The target is an RHS repeat domain-containing protein from Oceanospirillum beijerinckii.

Target sequence: MQVQTNQQLPVSFRYDAQGRISQRITHLEDSEKPNIRTWYYDDNGEQPVRIQWEDGTSSQFEYDVEGNLVSTVNPAGHSERYQYGAFDKLIQSTDPLGASTFYFYNKEGEFSGVANS

Starting minibinder sequence: GDDDDEGDEEEDKKLLAKIKKALKVLNKLVKATGLPSKPQKDILRSIYKKHGIKSANQMIRVVKLYQKETGEDASDLIDFIKLTAQ

The two are predicted to dock like this:
Amino acid sequence: MQVQTNQQLPVSFRYDAQGRISQRITHLEDSEKPNIRTWYYDDNGEQPVRIQWEDGTSSQFEYDVEGNLVSTVNPAGHSERYQYGAFDKLIQSTDPLGASTFYFYNKEGEFSGVANS
Amino acid sequence: GDDDDEGDEEEDKKLLAKIKKALKVLNKLVKATGLPSKPQKDILRSIYKKHGIKSANQMIRVVKLYQKETGEDASDLIDFIKLTAQ
């Protein structure tokens, strides 16, 4: 009989008053303080504009008028940018050093692969 | 049996080899926001459709193998798969 093995799992989510995910809480075994990740939103936003990670650092996000993610800035201050094509499908991302990843789709619109620049 | 064959570890490793690049991209995108958004959902659905994957449990097993093989943390991607599987 042992341990209960609920498996030391647990991740739980909290939601803000608008039903958007606002926190991810990881419960560490035998730790008094869980790890908490927090998402912040603009007033009307459906997508987060900033996340505070469990270590206290932050990332920031920007979106186009269609709600597509166009930029992230990681905790080190490095940005990655994203471009979208037909049907708002992601077609290119560019890392902080200017290197690109290209995303391809077949005739049925299904993701079929990537290539790096 | 029926169609819910989970397969063995060798079948999961074969699938990982086929989708590893897509998982790397998906993991990067999910880690950037920690939440599913449209591009991540589009890529995940394409993987399911292209490879005939019908079970989130199989996909989660494959992502766990991805973690083990690459050393990358993919716990957010696992959460994303669970949240989108309904």

Every structure described here, and every gain, loss or lack of change in binding, is computed rather than measured.

How do tyrosine in place of the binder's Ala22, tryptophan in place of Gly34 and glutamine in place of Asp76 change predicted affinity?

Result: They lower it. In the parent, the best design so far, Ala22 in helix 1 rests against target Phe111, loop residue Gly34 grazes target Arg37 and Trp39, and Asp76 in helix 4 forms salt bridges with target Arg24 and Arg37. The variant cannot be placed reliably on the target, so its contacts are unknown. Added bulk and lost charge are both plausible causes. The starting design remains the parent.

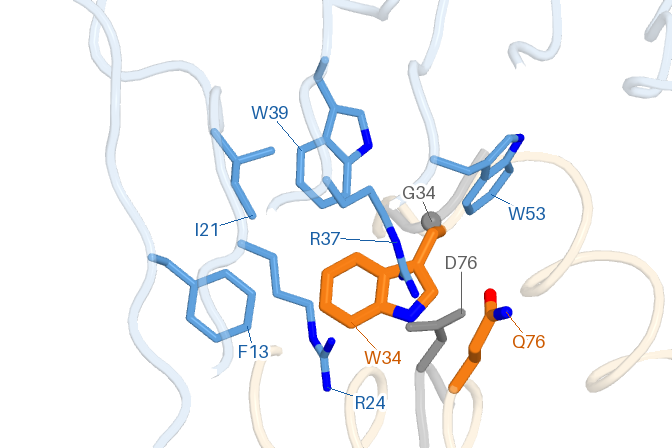
Tryptophan in place of Gly34 and glutamine in place of Asp76, with old side chains gray, new ones orange, and target residues including Arg24, Arg37 and Trp39 blue. Only one of the repeated predictions is pictured each time, with dashes for its possible hydrogen bonds; the description keeps to bonds found in a majority of the models.

Is a binder with glutamine in place of Lys31, isoleucine in place of Leu35 and arginine in place of Ser46 a neutral variant as far as predicted binding goes?

Result: No, the combination is detrimental and is dropped. The parent's loop residue Leu35 nestles against target Ile21, Trp39 and Pro48, while Ser46 in helix 2 lies against target Glu110 and Phe111, hydrogen bonding to the latter's backbone. No dependable arrangement emerges for the variant. Isoleucine's different branching or arginine's length may spoil these close fits.

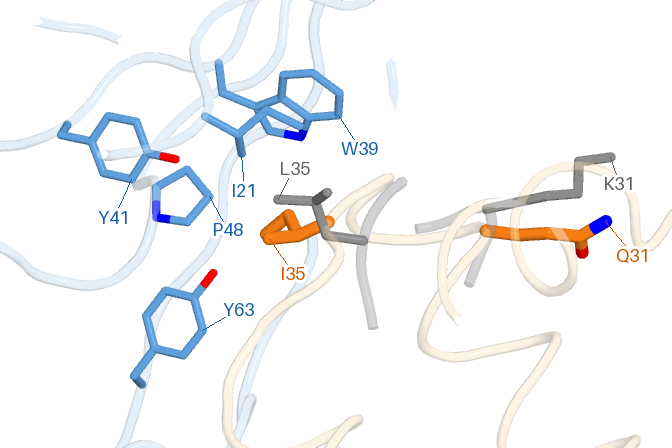
Isoleucine in place of Leu35 and glutamine in place of Lys31, with target Ile21, Trp39 and Pro48.

Could aspartate in place of Ala22, glutamine in place of Ala32 and glutamate in place of Ser75 cost the binder some of its modelled grip?

Result: No, the modelled grip tightens. Ala32 in helix 1 only brushes the target's strands, whereas the longer glutamine reaches target Thr72 with a hydrogen bond. Binder Leu29 also gains contact with target Tyr103. Asp22 meets target Phe111 as alanine does, and Glu75 makes no lasting contact. The new hydrogen bond is an appealing explanation, though it is not tested alone. All three mutations carry forward.

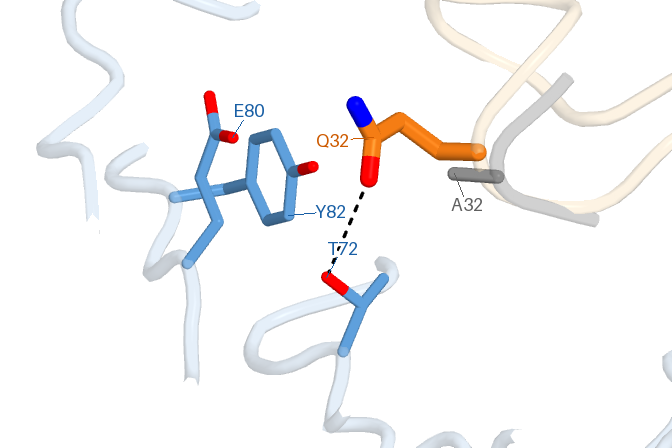
Glutamine in place of Ala32, with target Thr72, Glu80 and Tyr82.

Is predicted binding preserved, improved or reduced with valine in place of the binder's Leu29 and tyrosine in place of Lys49?

Result: Greatly reduced. In the parent, Leu29 in helix 1 presses against target Leu90 and Tyr103, and Lys49 in helix 2 forms a salt bridge with target Glu110. Valine may be too short to reach that hydrophobic patch, and tyrosine has no positive charge. With no trustworthy placement for the variant, both ideas remain inferences. The parent stays.

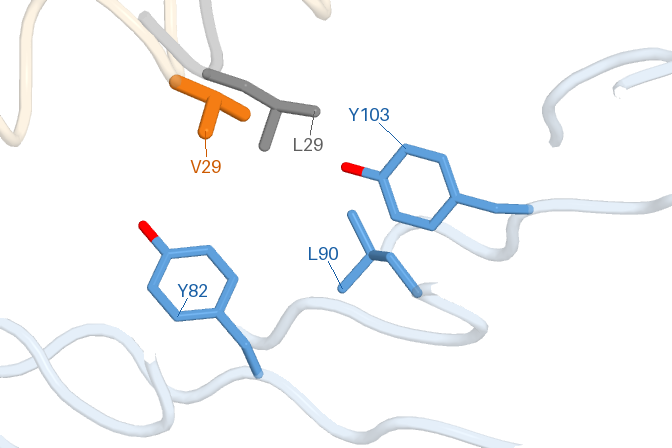
Valine in place of Leu29, with target Tyr82, Leu90 and Tyr103.

How do alanine in place of Pro39 and threonine in place of Gln40 alter the way the binder recognises the target?

Result: Recognition is predicted to improve. Pro39 in helix 2 sits against target Tyr84 and Leu90, while alanine only skims Leu90, and neither residue at binder position 40 holds a contact. The contacts therefore do not explain the gain. Alanine's small size or its preference for helices may help the segment settle. Both mutations join the parent.

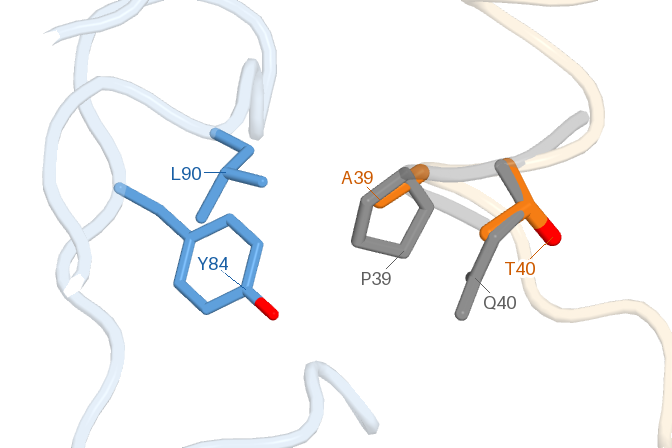
Alanine in place of Pro39 and threonine in place of Gln40, with target Tyr84 and Leu90.

How do glutamate in place of the binder's Lys38, leucine in place of Lys50 and leucine in place of Asp79 change computed affinity?

Result: They lower it. In helix 2, Glu38 loses lysine's contact with target Asp88 and its hydrogen bond to the backbone of target Phe87, while position 50 stays peripheral. In helix 4, Leu79 touches target Val3, Phe13 and Arg24 but cannot keep aspartate's salt bridge to that arginine. The binder shifts, and its Leu29 leaves target Tyr103. The new hydrophobic contact apparently fails to repay these losses, and the parent is kept.

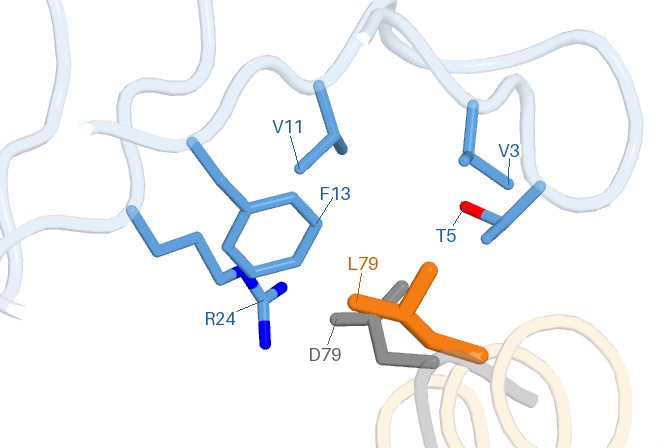
Leucine in place of Asp79, with target Val3, Phe13 and Arg24.

Are methionine in place of the binder's Leu35 and lysine in place of Gln58 neutral for predicted binding?

Result: No, together they are detrimental. Met35 keeps leucine's contacts with target Trp39 and Pro48 but loses Ile21. Nearby, binder Thr33 loses its backbone hydrogen bond to target Trp39, binder Gln32 switches from target Thr72 to Glu80, and binder Leu29 leaves target Tyr103. Position 58 in helix 3 makes no steady contact, so the flexible methionine is the likelier cause. Neither mutation is retained.

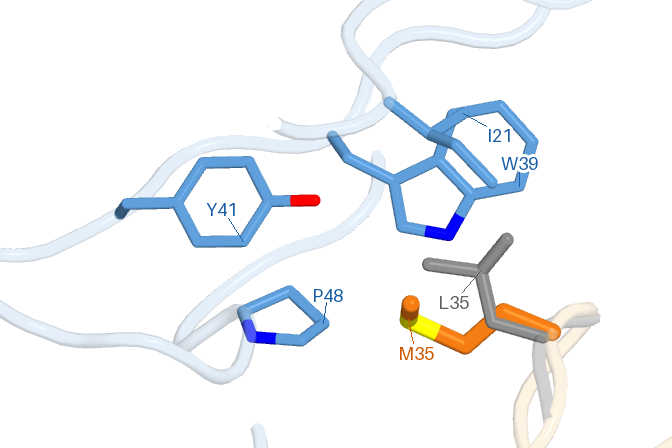
Methionine in place of Leu35, with target Ile21, Trp39 and Pro48.

Could phenylalanine in place of Ala39, valine in place of Ile43 and arginine in place of Lys49 cost the binder some of its predicted grip?

Result: Yes, the predicted grip loosens sharply. Phe39 reaches beyond target Leu90 to Leu69, Tyr82 and Tyr84, and Val43 still meets target Phe111. However, Arg49 touches target Glu110 without lysine's salt bridge, and binder Asp42 loses its salt bridge to target Lys89. The hydrogen bonds to target Thr72 and Trp39 also disappear. The large ring may wedge helix 2 out of position. The parent stands.

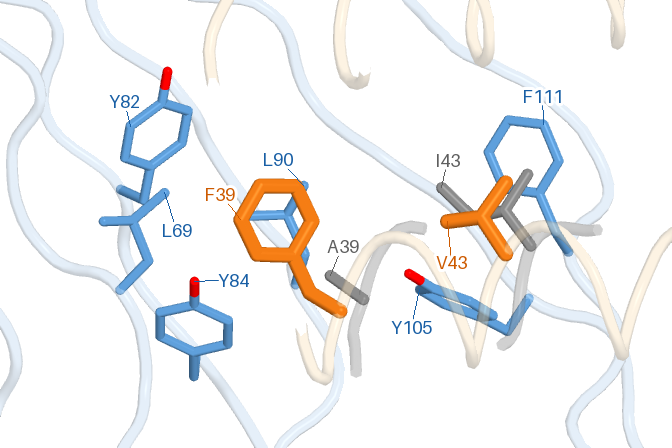
Phenylalanine in place of Ala39 and valine in place of Ile43, with target Leu69, Tyr84, Leu90 and Phe111.

Is modelled binding preserved, improved or reduced with histidine in place of the binder's Pro36 and glutamine in place of Asp76?

Result: Reduced. Unlike proline, His36 in the loop engages target Trp39 and Pro48 and hydrogen bonds to target Tyr41. But Gln76 gives up the salt bridge to target Arg37, binder Lys28 loses its own to target Glu80, and the hydrogen bonds from binder Gln32 to target Thr72 and binder Thr33 to target Trp39 vanish. Either the missing charge or a rearranged loop could be responsible. The variant is set aside.

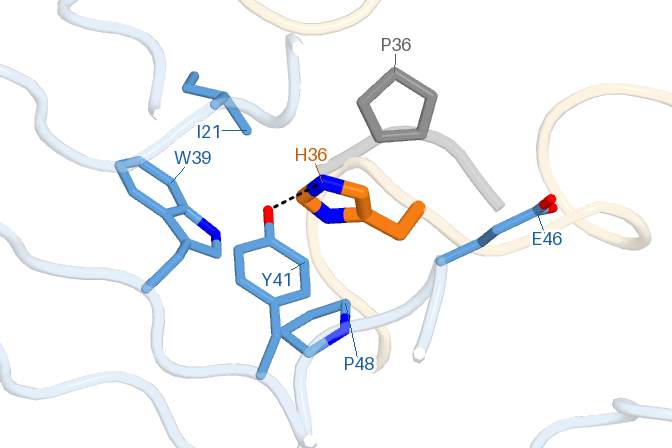
Histidine in place of Pro36, with target Trp39, Tyr41 and Pro48.

How do tryptophan in place of Ala39 and asparagine in place of Lys82 alter the binder's recognition of the target?

Result: Predicted recognition becomes much worse. Trp39 lies against target Leu69, Tyr84 and Leu90 and hydrogen bonds to Tyr84, yet binder Asp42 again loses its salt bridge to target Lys89. Position 82 in helix 4 has no stable contact before or after. Together with the phenylalanine variant, this suggests that a large ring at binder position 39 disturbs the surrounding fit. The parent is unchanged.

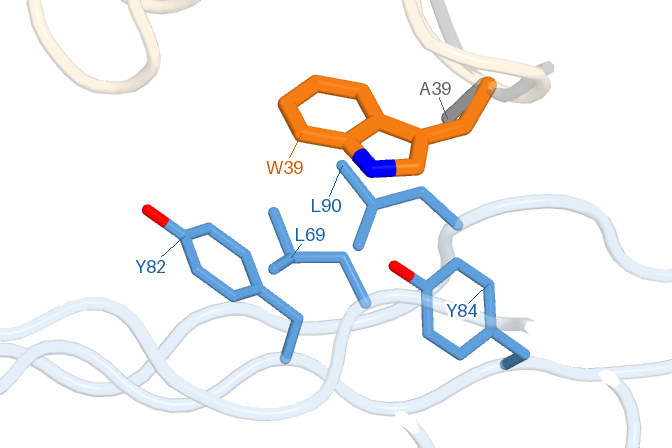
Tryptophan in place of Ala39, with target Leu69, Tyr84 and Leu90.

Are asparagine in place of the binder's Asp8 and asparagine in place of Leu44 neutral as far as computed binding goes?

Result: No, the pair is beneficial. Neither position 8 in helix 1 nor position 44 in helix 2 touches the target consistently, before or after, so the contacts offer no explanation. An indirect effect on the binder's shape or charge is possible. This variant becomes the parent.

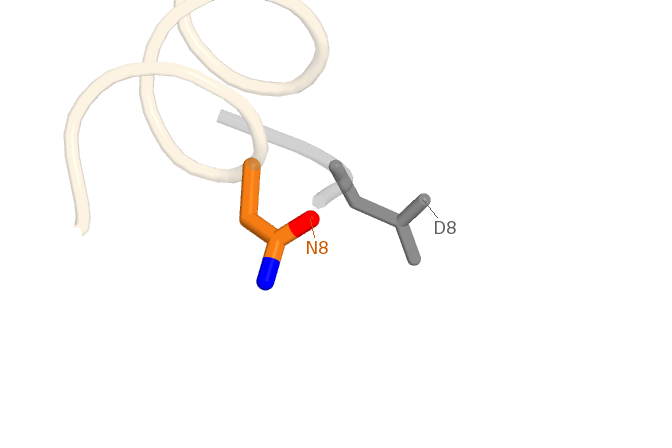
Asparagine in place of Asp8, with no target residue near enough to be drawn.

Could asparagine in place of Lys38, tyrosine in place of Asp42 and tyrosine in place of Lys82 cost the binder some of its expected grip?

Result: Yes, the grip is expected to loosen. Asn38 exchanges contact with target Asp88 for a hydrogen bond to target Asn68. Tyr42 lies against target Lys89, Tyr105 and Gly109, hydrogen bonding to the glycine's backbone, and Tyr82 reaches target Phe13. Despite these and other additions, the salt bridges to target Lys89 and Glu80 are gone, which may outweigh the new packing. The parent is retained.

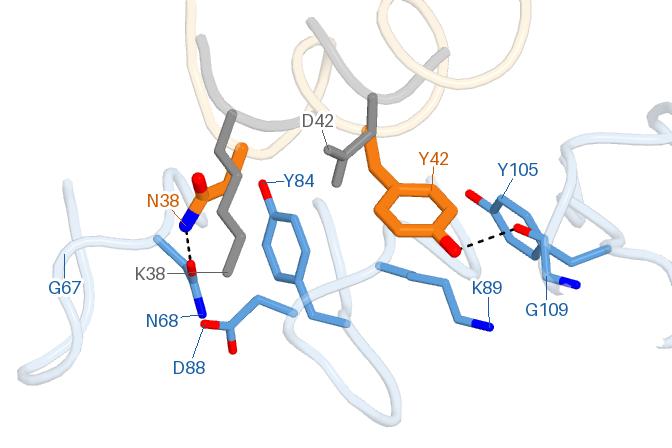
Asparagine in place of Lys38 and tyrosine in place of Asp42, with target Asn68, Asp88, Lys89 and Tyr105.

Is predicted binding preserved, improved or reduced with methionine in place of the binder's Lys38, aspartate in place of Glu75 and glutamine in place of Leu83?

Result: Roughly preserved. Met38 lets go of target Asp88, and Asp75, like glutamate, merely grazes target Arg24. In helix 4, Gln83 only brushes target Phe13 and Ile21, where leucine rests more fully. These contacts of binder Lys38 and Leu83 therefore seem dispensable. With no clear gain, the parent stays.

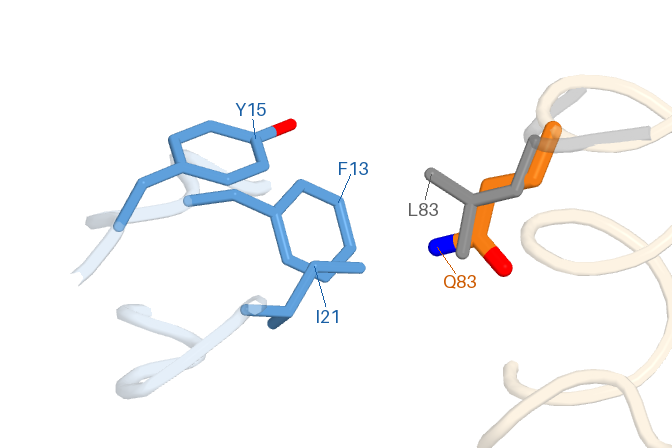
Glutamine in place of Leu83, with target Phe13, Tyr15 and Ile21.

How do lysine in place of Ala17 and methionine in place of Leu35 alter the way the binder recognises the target?

Result: Modelled recognition worsens. Position 17 in helix 1 makes no steady contact, while Met35 keeps target Pro48 but loses Ile21 and Trp39. The backbone hydrogen bond to target Trp39 passes from binder Thr33 to Gly34, and binder Gln32 trades its bond to target Thr72 and packing with Tyr82 for a bond to Glu80. The loop seems to sit differently without leucine. Both mutations are discarded.

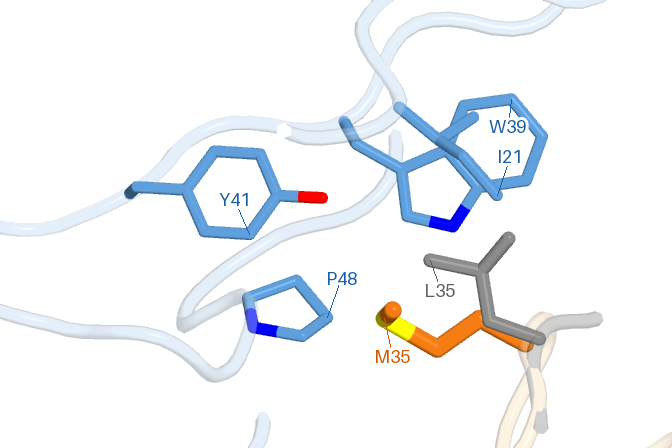
Methionine in place of Leu35, with target Ile21, Trp39, Tyr41 and Pro48.

How does methionine in place of the binder's Leu35, paired with valine in place of Lys82, change predicted affinity?

Result: It lowers it. Val82, like lysine, has no lasting contact. Met35 again holds only target Pro48, and the neighbouring hydrogen bonds rearrange in the same way. Seeing this pattern with a different partner mutation strengthens the inference that leucine's branched shape suits the site better than methionine's straight chain. The parent remains.

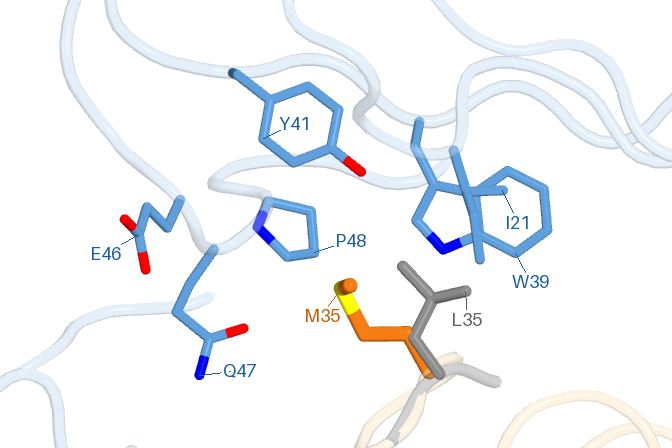
Methionine in place of Leu35, with target residues including Ile21, Trp39, Gln47 and Pro48.

Are threonine in place of the binder's Asp42 and glutamate in place of Asp79 neutral for predicted binding?

Result: Yes, about neutral. Thr42 loses the salt bridge to target Lys89, and binder Gln32 loses its bond to target Thr72, so neither contact appears essential alone. Glu79 stays against target Phe13 and exchanges the salt bridge with target Arg24 for a hydrogen bond to target Tyr15. Binder Asp73 takes over the pairing with that arginine, which may compensate. The mutations are not carried forward.

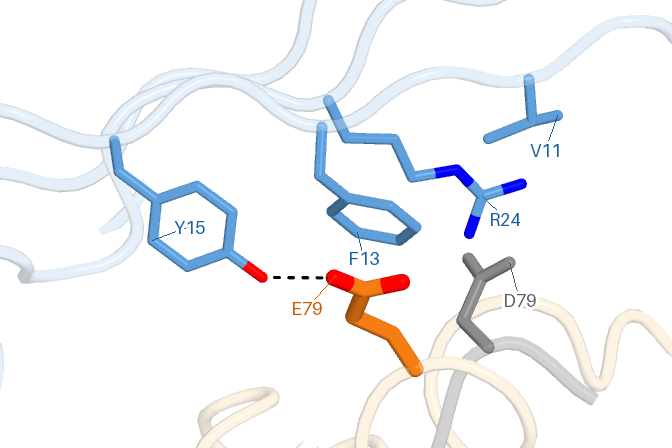
Glutamate in place of Asp79, with target Phe13, Tyr15 and Arg24.

The best design overall carries Asn8, Asp22, Gln32, Ala39, Thr40, Asn44 and Glu75. It is predicted to bind far better than the starting design, and its interface is modelled with confidence.

Final sequence: GDDDDEGNEEEDKKLLAKIKKDLKVLNKLVKQTGLPSKATKDINRSIYKKHGIKSANQMIRVVKLYQKETGEDAEDLIDFIKLTAQ

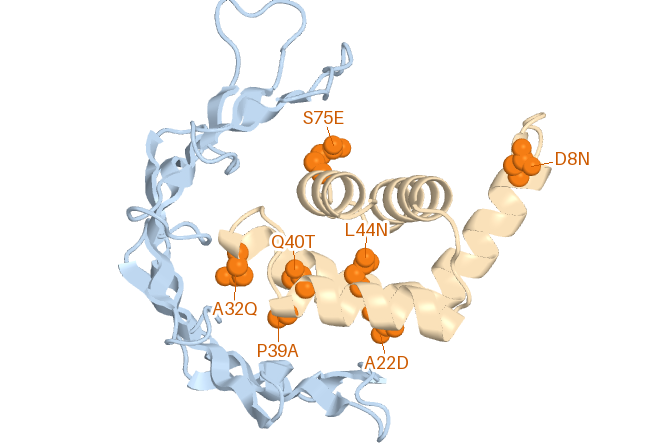
The whole final complex, with the target pale blue, the binder pale orange and side chains that differ from the start as orange spheres.

The predictions favor a binder with closely fitted hydrophobic side chains: leucine at 35 against target Ile21, Trp39 and Pro48, leucine at 29 against target Leu90 and Tyr103, and a small residue such as alanine at 39. Binder Val25 and Ile43 extend this packing to target Val114 and Phe111, respectively.

Around these, the predictions favor hydrogen bonds from binder Gln32 to target Thr72 and Tyr82, from the backbone of binder Thr33 to target Trp39, and from binder Ser46 to the backbone of target Phe111. They also favor matched charges, with binder lysines at 28 and 49 facing target Glu80 and Glu110, and acidic residues around 76 and 79 facing target Arg37 and Arg24. Binder positions 38, 42 and 83 tolerate some change.

Although the mutations are only tested in combination, the predictions argue against large rings at binder position 39, replacing Leu29 or Leu35, and removing the negative charge that faces the target's arginines. Extra contacts tend not to improve predicted binding when they displace existing hydrogen bonds and salt bridges.